Engineer: The target is 2-amino-4-hydroxy-6-hydroxymethyldihydropteridine pyrophosphokinase, a folate biosynthesis enzyme, from Lichenicoccus roseus: MLILVAVGANLPGPWGDRPITTCLRAVQEVASLPGLRLQAVSAWYGSAAMPPSGQPDYVNGVIRLQGTAQVEPAWLLSALHRIEAAAGRVRSVANAARSLDLDLLAVGDVIRPAGVEPGSGPVLPHPRLAERSFVLQPLRDVCPDWVDPRDGRTVEALIAAVEAAPGPHGCGAASQPLLWNIPQR

The binder is a nanobody, numbered sequentially along its chain, starting as: DVQLVESGGGSVQAGGSLRLSCAASGRTSDILLMAWFRQAPGKEREFVVAILTFNGDASYADSVKGRFTISVDNAKDTVYLQMNSLKPEDTAVYYCAAGSTLPRRPEYFDYWGLGTQVTVSS

Computed backbone of the complex, before any changes:
């Protein structure tokens, strides 16, 4: 069963002072959950407006996993929240700095609408994935043939739609892949 | 920064064995996987094997399955490539690579060693 998880970090946390270190630890924690097997990790995308220190303000990626039939969406969402909590995330403060974000993007072809009760489980596919270049670009890296089960749009069609926002800069600051330094020979 | 140093290359007759090592140093927390690539003269660099350092899961190119075995020693930040039943076609410069993604293409690996020569004579 296909599982897609978005991973993001924008500030230092208890696992390290670099967002990429937090993201890589999060990949290991998610891949170690029962019933999951890591299949792919996207390129890591960051801010083009790089600080003078040479580190990006935020880092985003998507991971692809294989899940067994025993992996339930509600259980998986709870497990992701526990990993975020271990990374020092506080969900109760508006605009709070975030050491780690883990978003459940998709579980196979499952479509789950929003519930009205707290703890009703995940909305699937993630309600805002279609609006986010920093999710769609890494999603294409790990699943270029992905189709949104809600409306049949391909990942390429979703990217094109986000890029067609009003005006020449309507998508906002699209993330660029982080091309780590290739060692000089 | 991460630095990778290969060792263990050399010359061997067909059917022989060699063991390559790649020691990583620097910010090794920035590495999710390590891999070996190889390049014969006049050919493109090709994937040989990759390993996820945190759990030891490995994936091999079809041409080396059953003959090559990769392992990791996290206490030393070192991966090893045991190459058995070597063939003249295995003659190449072997490069260690490290990265934070899983695609097995060279452009997805952030760090590279200088390479070690392996020569298999018939």
């Amino acid at each position: 069963m296909l599982i897609l998880v978005a991973v993001g970090a924008n500030l230092p946390g208890p696992w390290g002072d670099r967002p990429i270190t937090t993201c890589l630890r999060a990949v290991q924690e998610v891949a170690s959950l029962p019933g999951l097997r890591l299949q792919a990790v996207s390129a890591w995308y960051g801010s083009a407006a790089m600080p003078p220190s040479g580190q990006p303000d935020y880092v985003n990626g998507v991971i692809r996993l294989q899940g067994t039939a025993q992996v339930e969406p509600a259980w998986l969402l709870s497990a992701l929240h526990r990993i975020e909590a271990a990374a020092g995330r506080v969900r109760s403060v508006a605009n709070a700095a975030r050491s780690l974000d883990l978003d459940l993007l998709a579980v196979g072809d499952v479509i789950r609408p929003a519930g009205v009760e707290p703890g009703s489980g995940p909305v699937l596919p993630h309600p805002r994935l279609a609006e986010r270049s920093f999710v769609l670009q890494p999603l294409r890296d790990v699943c270029p043939d992905w189709v949104d089960p809600r409306d049949g749009r391909t990942v390429e069609a979703l990217i094109a739609a986000v890029e067609a926002a009003p005006g020449p800069h309507g998508c906002g600051a699209a993330s660029q892949p982080l091309l780590w330094n290739i060692p000089q020979r | 920064d991460v630095q990778l140093v290969e060792s263990g290359g050399g010359s061997v007759q067909a059917g022989g064995s060699l063991r390559l090592s790649c020691a990583a140093s620097g910010r090794t927390s920035d590495i999710l996987l390590m891999a070996w690539f190889r390049q014969a003269p006049g050919k493109e660099r090709e994937f040989v094997v990759a390993i996820l350092t945190f759990n030891g899961d490995a994936s091999y190119a079809d041409s080396v399955k059953g003959r090559f075995t990769i392992s990791v020693d996290n206490a030393k930040d070192t991966v090893y490539l045991q190459m058995n039943s070597l063939k003249p076609e295995d003659t190449a410069v072997y490069y260690c690579a490290a990265g934070s993604t899983l695609p097995r293409r060279p452009e997805y690996f952030d760090y590279w060693g200088l390479g070690t020569q392996v020569t298999v004579s018939s």

What is the site like?

Analyst: It spans a helix, a strand and nearby loops, with hydrophobic residues such as the target's L24, V27, L38 and V41 beside its charged R18. All structures and binding outcomes here are model predictions, not assay measurements.

Engineer: The first trial is F54V/S100R/T101N/L102N. What happens?

Analyst: Predicted affinity is much lower, with no reliable pose. In the starting design, CDR2's F54 rests on target Q28 and A31, while CDR3's S100 meets target L24 and L102 covers target L38, A40 and V41. Shrinking or polarizing these contacts may hurt, but the mutations cannot be separated.

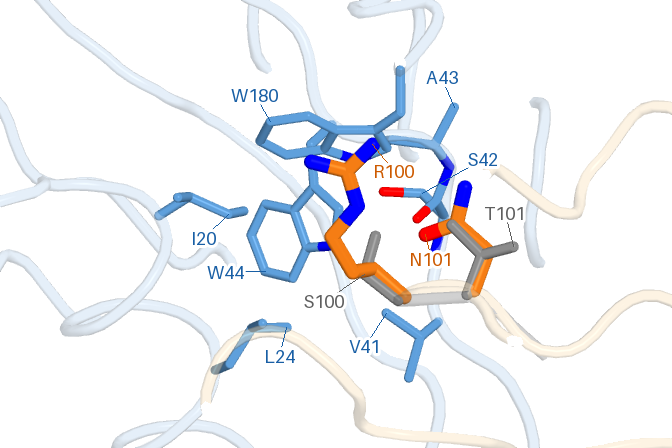
T101N and S100R, overlaid on the earlier pose near target L24, V41 and W44, with old side chains gray, new ones orange and target residues blue. These views use one predicted model apiece and draw its polar contacts as dashes; the description keeps to bonds found in a majority of the models.

Engineer: What about Y108W in CDR3?

Analyst: Predicted affinity decreases, and the pose becomes uncertain. Y108 has no stable target contact to lose, so contacts do not explain this.

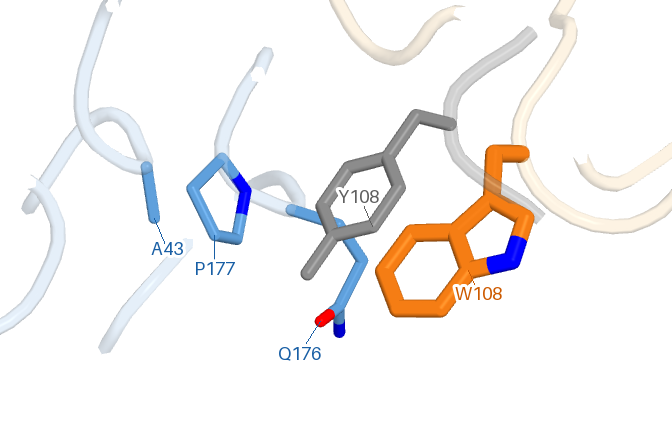
Y108W with target A43, Q176 and P177.

Engineer: And S29D/D30Y/L32V/T101M?

Analyst: It is predicted to bind far worse, without a dependable pose. In CDR1, D30 forms a salt bridge with target R18 and a hydrogen bond with target T21, and L32 contacts target V27. Tyrosine cannot keep that bridge and valine is shorter, though neither is tested alone.

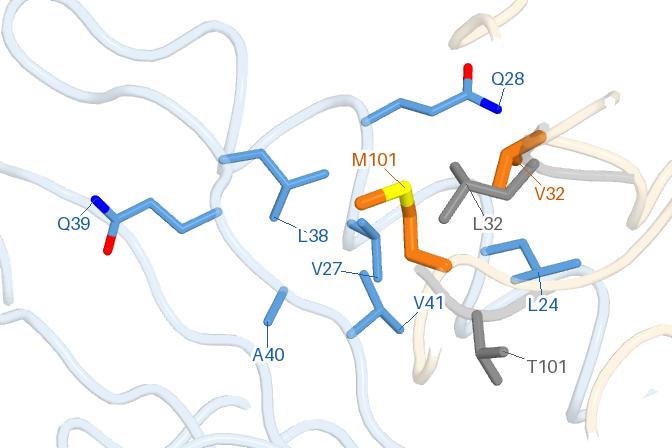
T101M and L32V, overlaid on the earlier pose near target V27, L38 and V41.

Engineer: How does L102Y fare?

Analyst: It is predicted to weaken binding sharply, leaving the placement unresolved. The patch at target L38, A40 and V41 probably suits leucine better than a bulky ring with a hydroxyl.

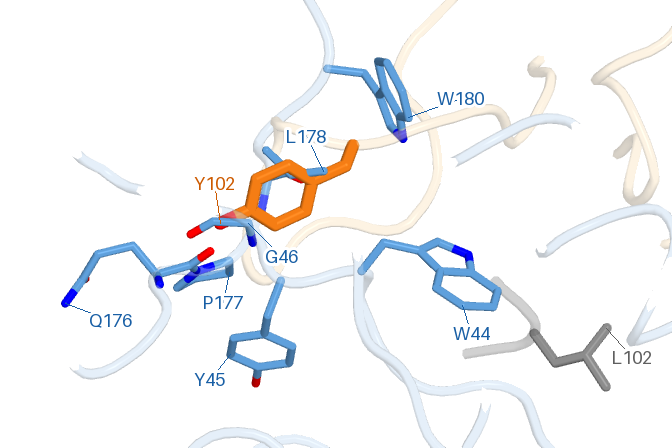
L102Y, overlaid on the earlier pose, with target W44, Y45 and W180.

Engineer: What does D30S do?

Analyst: Predicted affinity decreases greatly, and no trustworthy pose remains. Serine can hydrogen-bond but has no charge to pair with target R18, suggesting that the aspartate is an anchor.

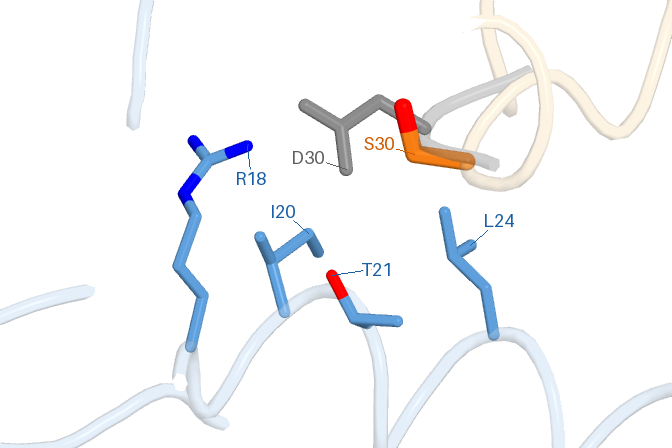
D30S, overlaid on the earlier pose near target R18 and T21.

Engineer: Next is D30E/L32Y/D110I/Y111L.

Analyst: Predicted affinity is far lower, and the pose is unreliable. Glutamate keeps the charge but may overreach target R18, and tyrosine may crowd target V27. CDR3's D110 and Y111 have no lasting contacts beforehand. The cause cannot be isolated.

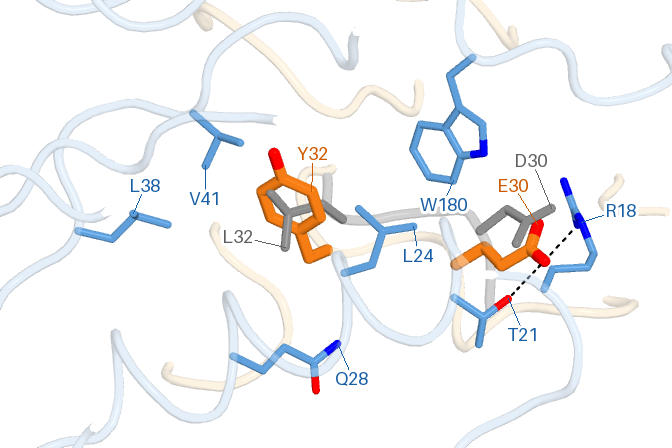
D30E and L32Y with target R18, T21 and V41.

Engineer: What of R27G/L32I/F54G/Y111N?

Analyst: This is predicted to bind much worse, with no clear docking. Removing CDR1's R27 takes a like charge away from target R18, but also its packing there. F54G deletes the ring against target Q28 and A31, and L32I reshapes the contact with target V27. Any could contribute.

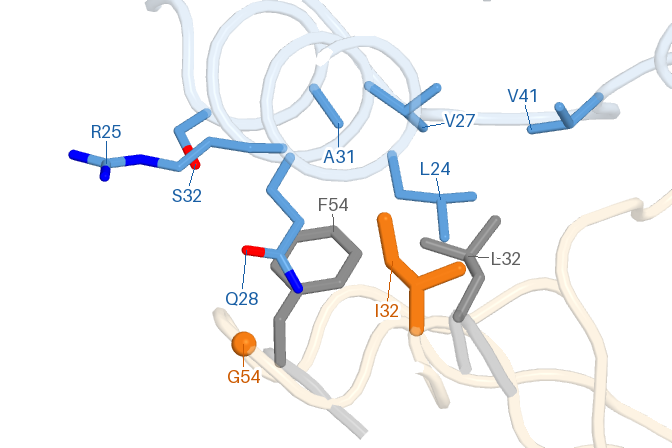
L32I and F54G with target V27, Q28 and A31.

Engineer: And S100W?

Analyst: Predicted affinity is about unchanged, so the starting design remains the current lead. Serine contacts target L24, whereas tryptophan also packs against target I20, W44 and W180. Both keep a backbone hydrogen bond to target W44. The pose shifts, and the added contact brings no evident gain.

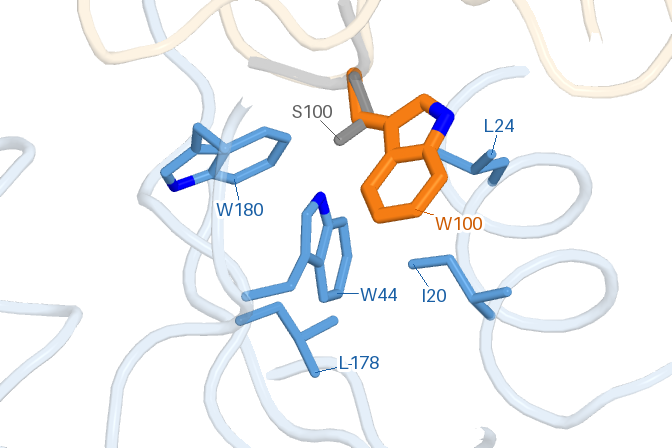
S100W with target I20, L24, W44 and W180.

Engineer: How about L32T?

Analyst: Predicted affinity is much lower, and the pose is in doubt. Threonine is shorter and more polar than leucine, and probably covers target V27 poorly.

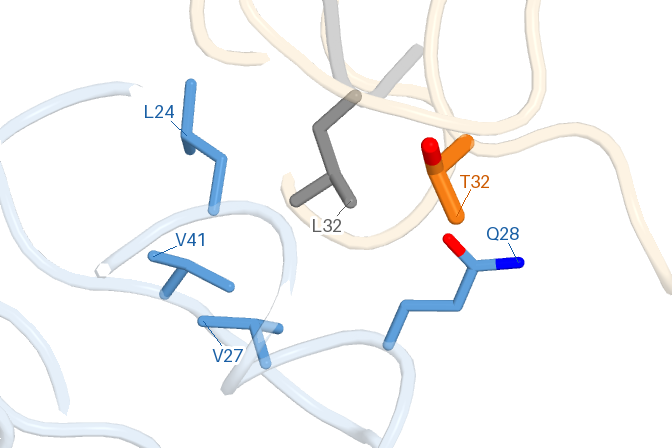
L32T with target L24, V27, Q28 and V41.

Engineer: What comes of S29T/L32Y/F54N/L102I?

Analyst: The set is predicted to weaken binding greatly, with no settled pose. S29 only grazes target T21 and L24, but the other mutations alter packing against target V27, A31 and L38. Disturbing these together plausibly explains the loss.

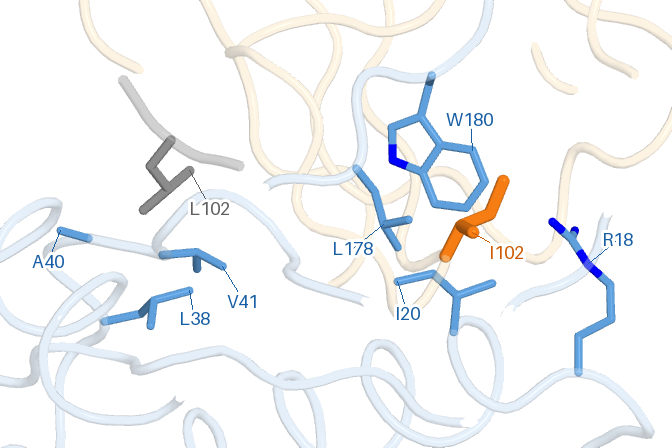
L102I, overlaid on the earlier pose near target L38, A40 and V41.

Engineer: What does D110L give?

Analyst: Predicted affinity increases, making this the current lead. Aspartate has no stable contact, and leucine only brushes target N181 and I182. However, the pose shifts and binder Y108 settles against target A43. Shedding a charge near the target's largely hydrophobic tail may permit that fit.

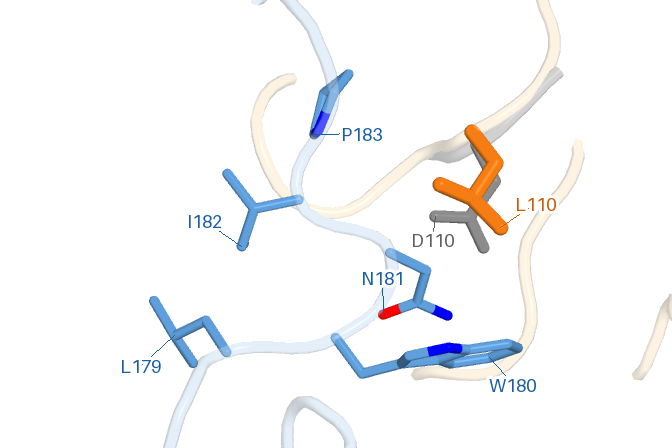
D110L with target W180, N181 and I182.

Engineer: Now L32M, on that lead?

Analyst: It is predicted to bind worse. Methionine reaches target V27 and V41, as leucine does in this pose, but binder Y108 loses target A43. Leucine's particular shape may matter more than hydrophobicity alone.

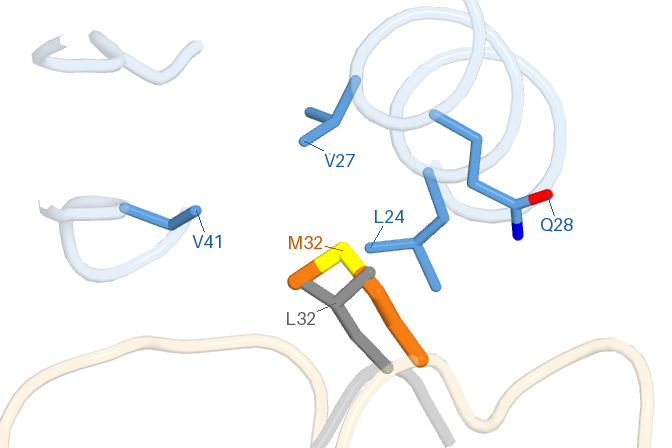
L32M with target V27 and V41.

Engineer: And S100M?

Analyst: Predicted affinity is higher, and this becomes the current lead. Methionine adds target I20 to the L24 contact and keeps the backbone hydrogen bond to target W44. Binder Y108 leaves target A43 here too, so that contact seems dispensable. A flexible chain may fit this hydrophobic spot better than tryptophan, although that was tried on an earlier lead.

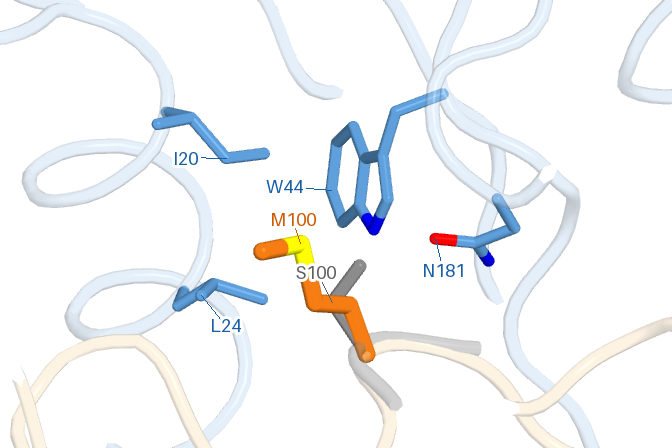
S100M with target I20, L24 and W44.

Engineer: What about E107S in CDR3?

Analyst: Predicted affinity is essentially the same, so the current lead keeps E107. Serine gives up glutamate's contact with target P183, while binder L102 picks up target Q39. The glutamate side chain appears nonessential.

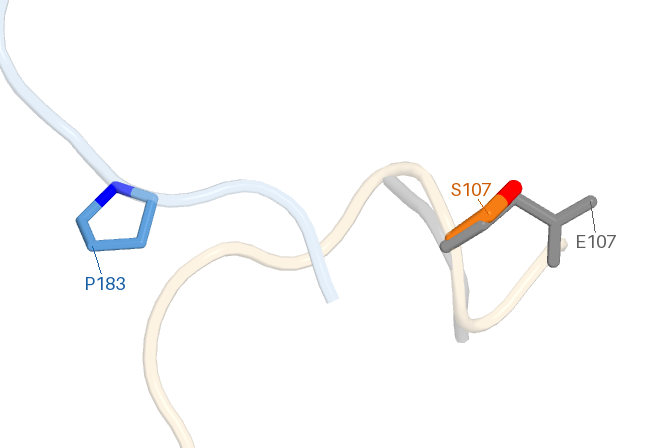
E107S with target P183.

Engineer: How does I31Y in CDR1 do?

Analyst: It is predicted to strengthen binding and joins the current lead. Isoleucine makes no consistent contact, and tyrosine merely skims target L24. The benefit may be indirect: binder R27 gains a salt bridge with target D17, and binder T101 a hydrogen bond to the backbone of target S42.

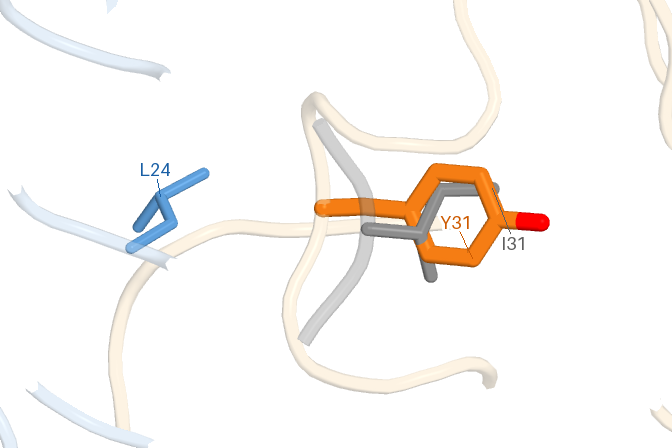
I31Y with target L24.

Engineer: And S29N/A58T/P103S/L110A?

Analyst: Predicted affinity increases, giving a new current lead. N29 grazes target T21 and L24 as serine did, CDR2's position 58 stays clear of the target, and position 103 loses a faint touch on target V41. A110 contacts target W180, as L110 did in the preceding lead.

Elsewhere, binder R45, F54 and T101 gain packing against target I182, L38 and V41 respectively. Binder T101 loses its hydrogen bond and packing with target S42, and binder L102 leaves target A40. The interface seems to resettle, with no single mutation earning the credit.

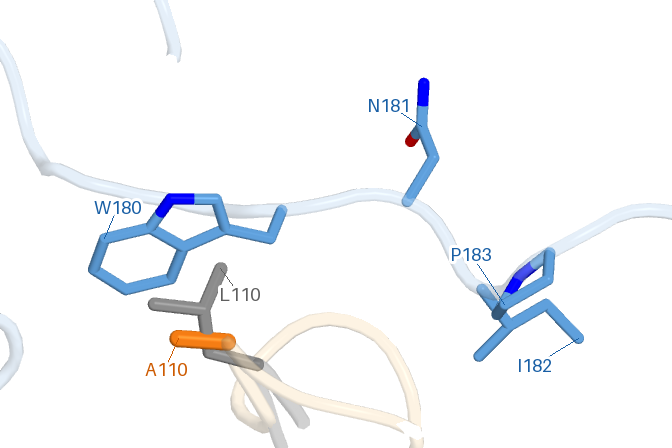
L110A with target W180, N181, I182 and P183.

Engineer: Which design is best overall?

Analyst: That one, carrying S29N/I31Y/A58T/S100M/P103S/D110A. It is predicted to bind far better than the start, with a confidently modelled interface: DVQLVESGGGSVQAGGSLRLSCAASGRTNDYLLMAWFRQAPGKEREFVVAILTFNGDTSYADSVKGRFTISVDNAKDTVYLQMNSLKPEDTAVYYCAAGMTLSRRPEYFAYWGLGTQVTVSS

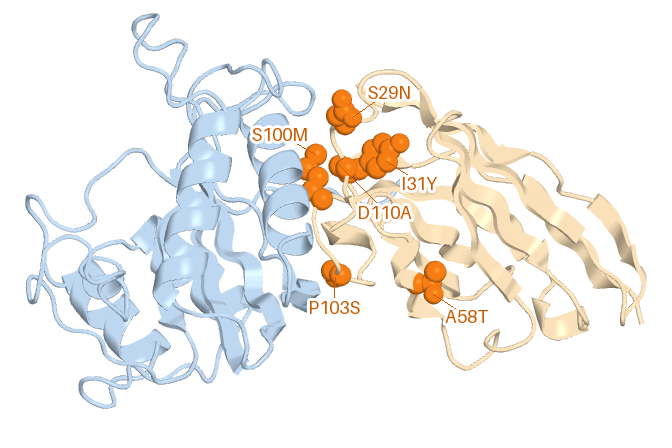
The whole final complex, with the target pale blue, the binder pale orange and side chains that differ from the start as orange spheres.

Engineer: So what does this target want from a binder?

Analyst: The predictions favor aspartate at binder position 30, pairing with target R18 and T21, and leucines at 32 and 102, covering the target's helix around V27 and its strand at L38 and V41. They favor methionine at 100, against target I20, L24 and W180, tyrosine at 31, and an uncharged residue at 110. Binder F54 stays against target Q28, A31 and L38, though it is never changed alone.

The framework also takes part: binder D1 pairs with target R18, R45 and W112 meet target I182, and Y95 hydrogen-bonds to target R185. The predictions argue against serine at binder position 30, threonine or methionine at 32, tyrosine at 102 and tryptophan at 108. Throughout, a matching shape appears to count for more than added bulk.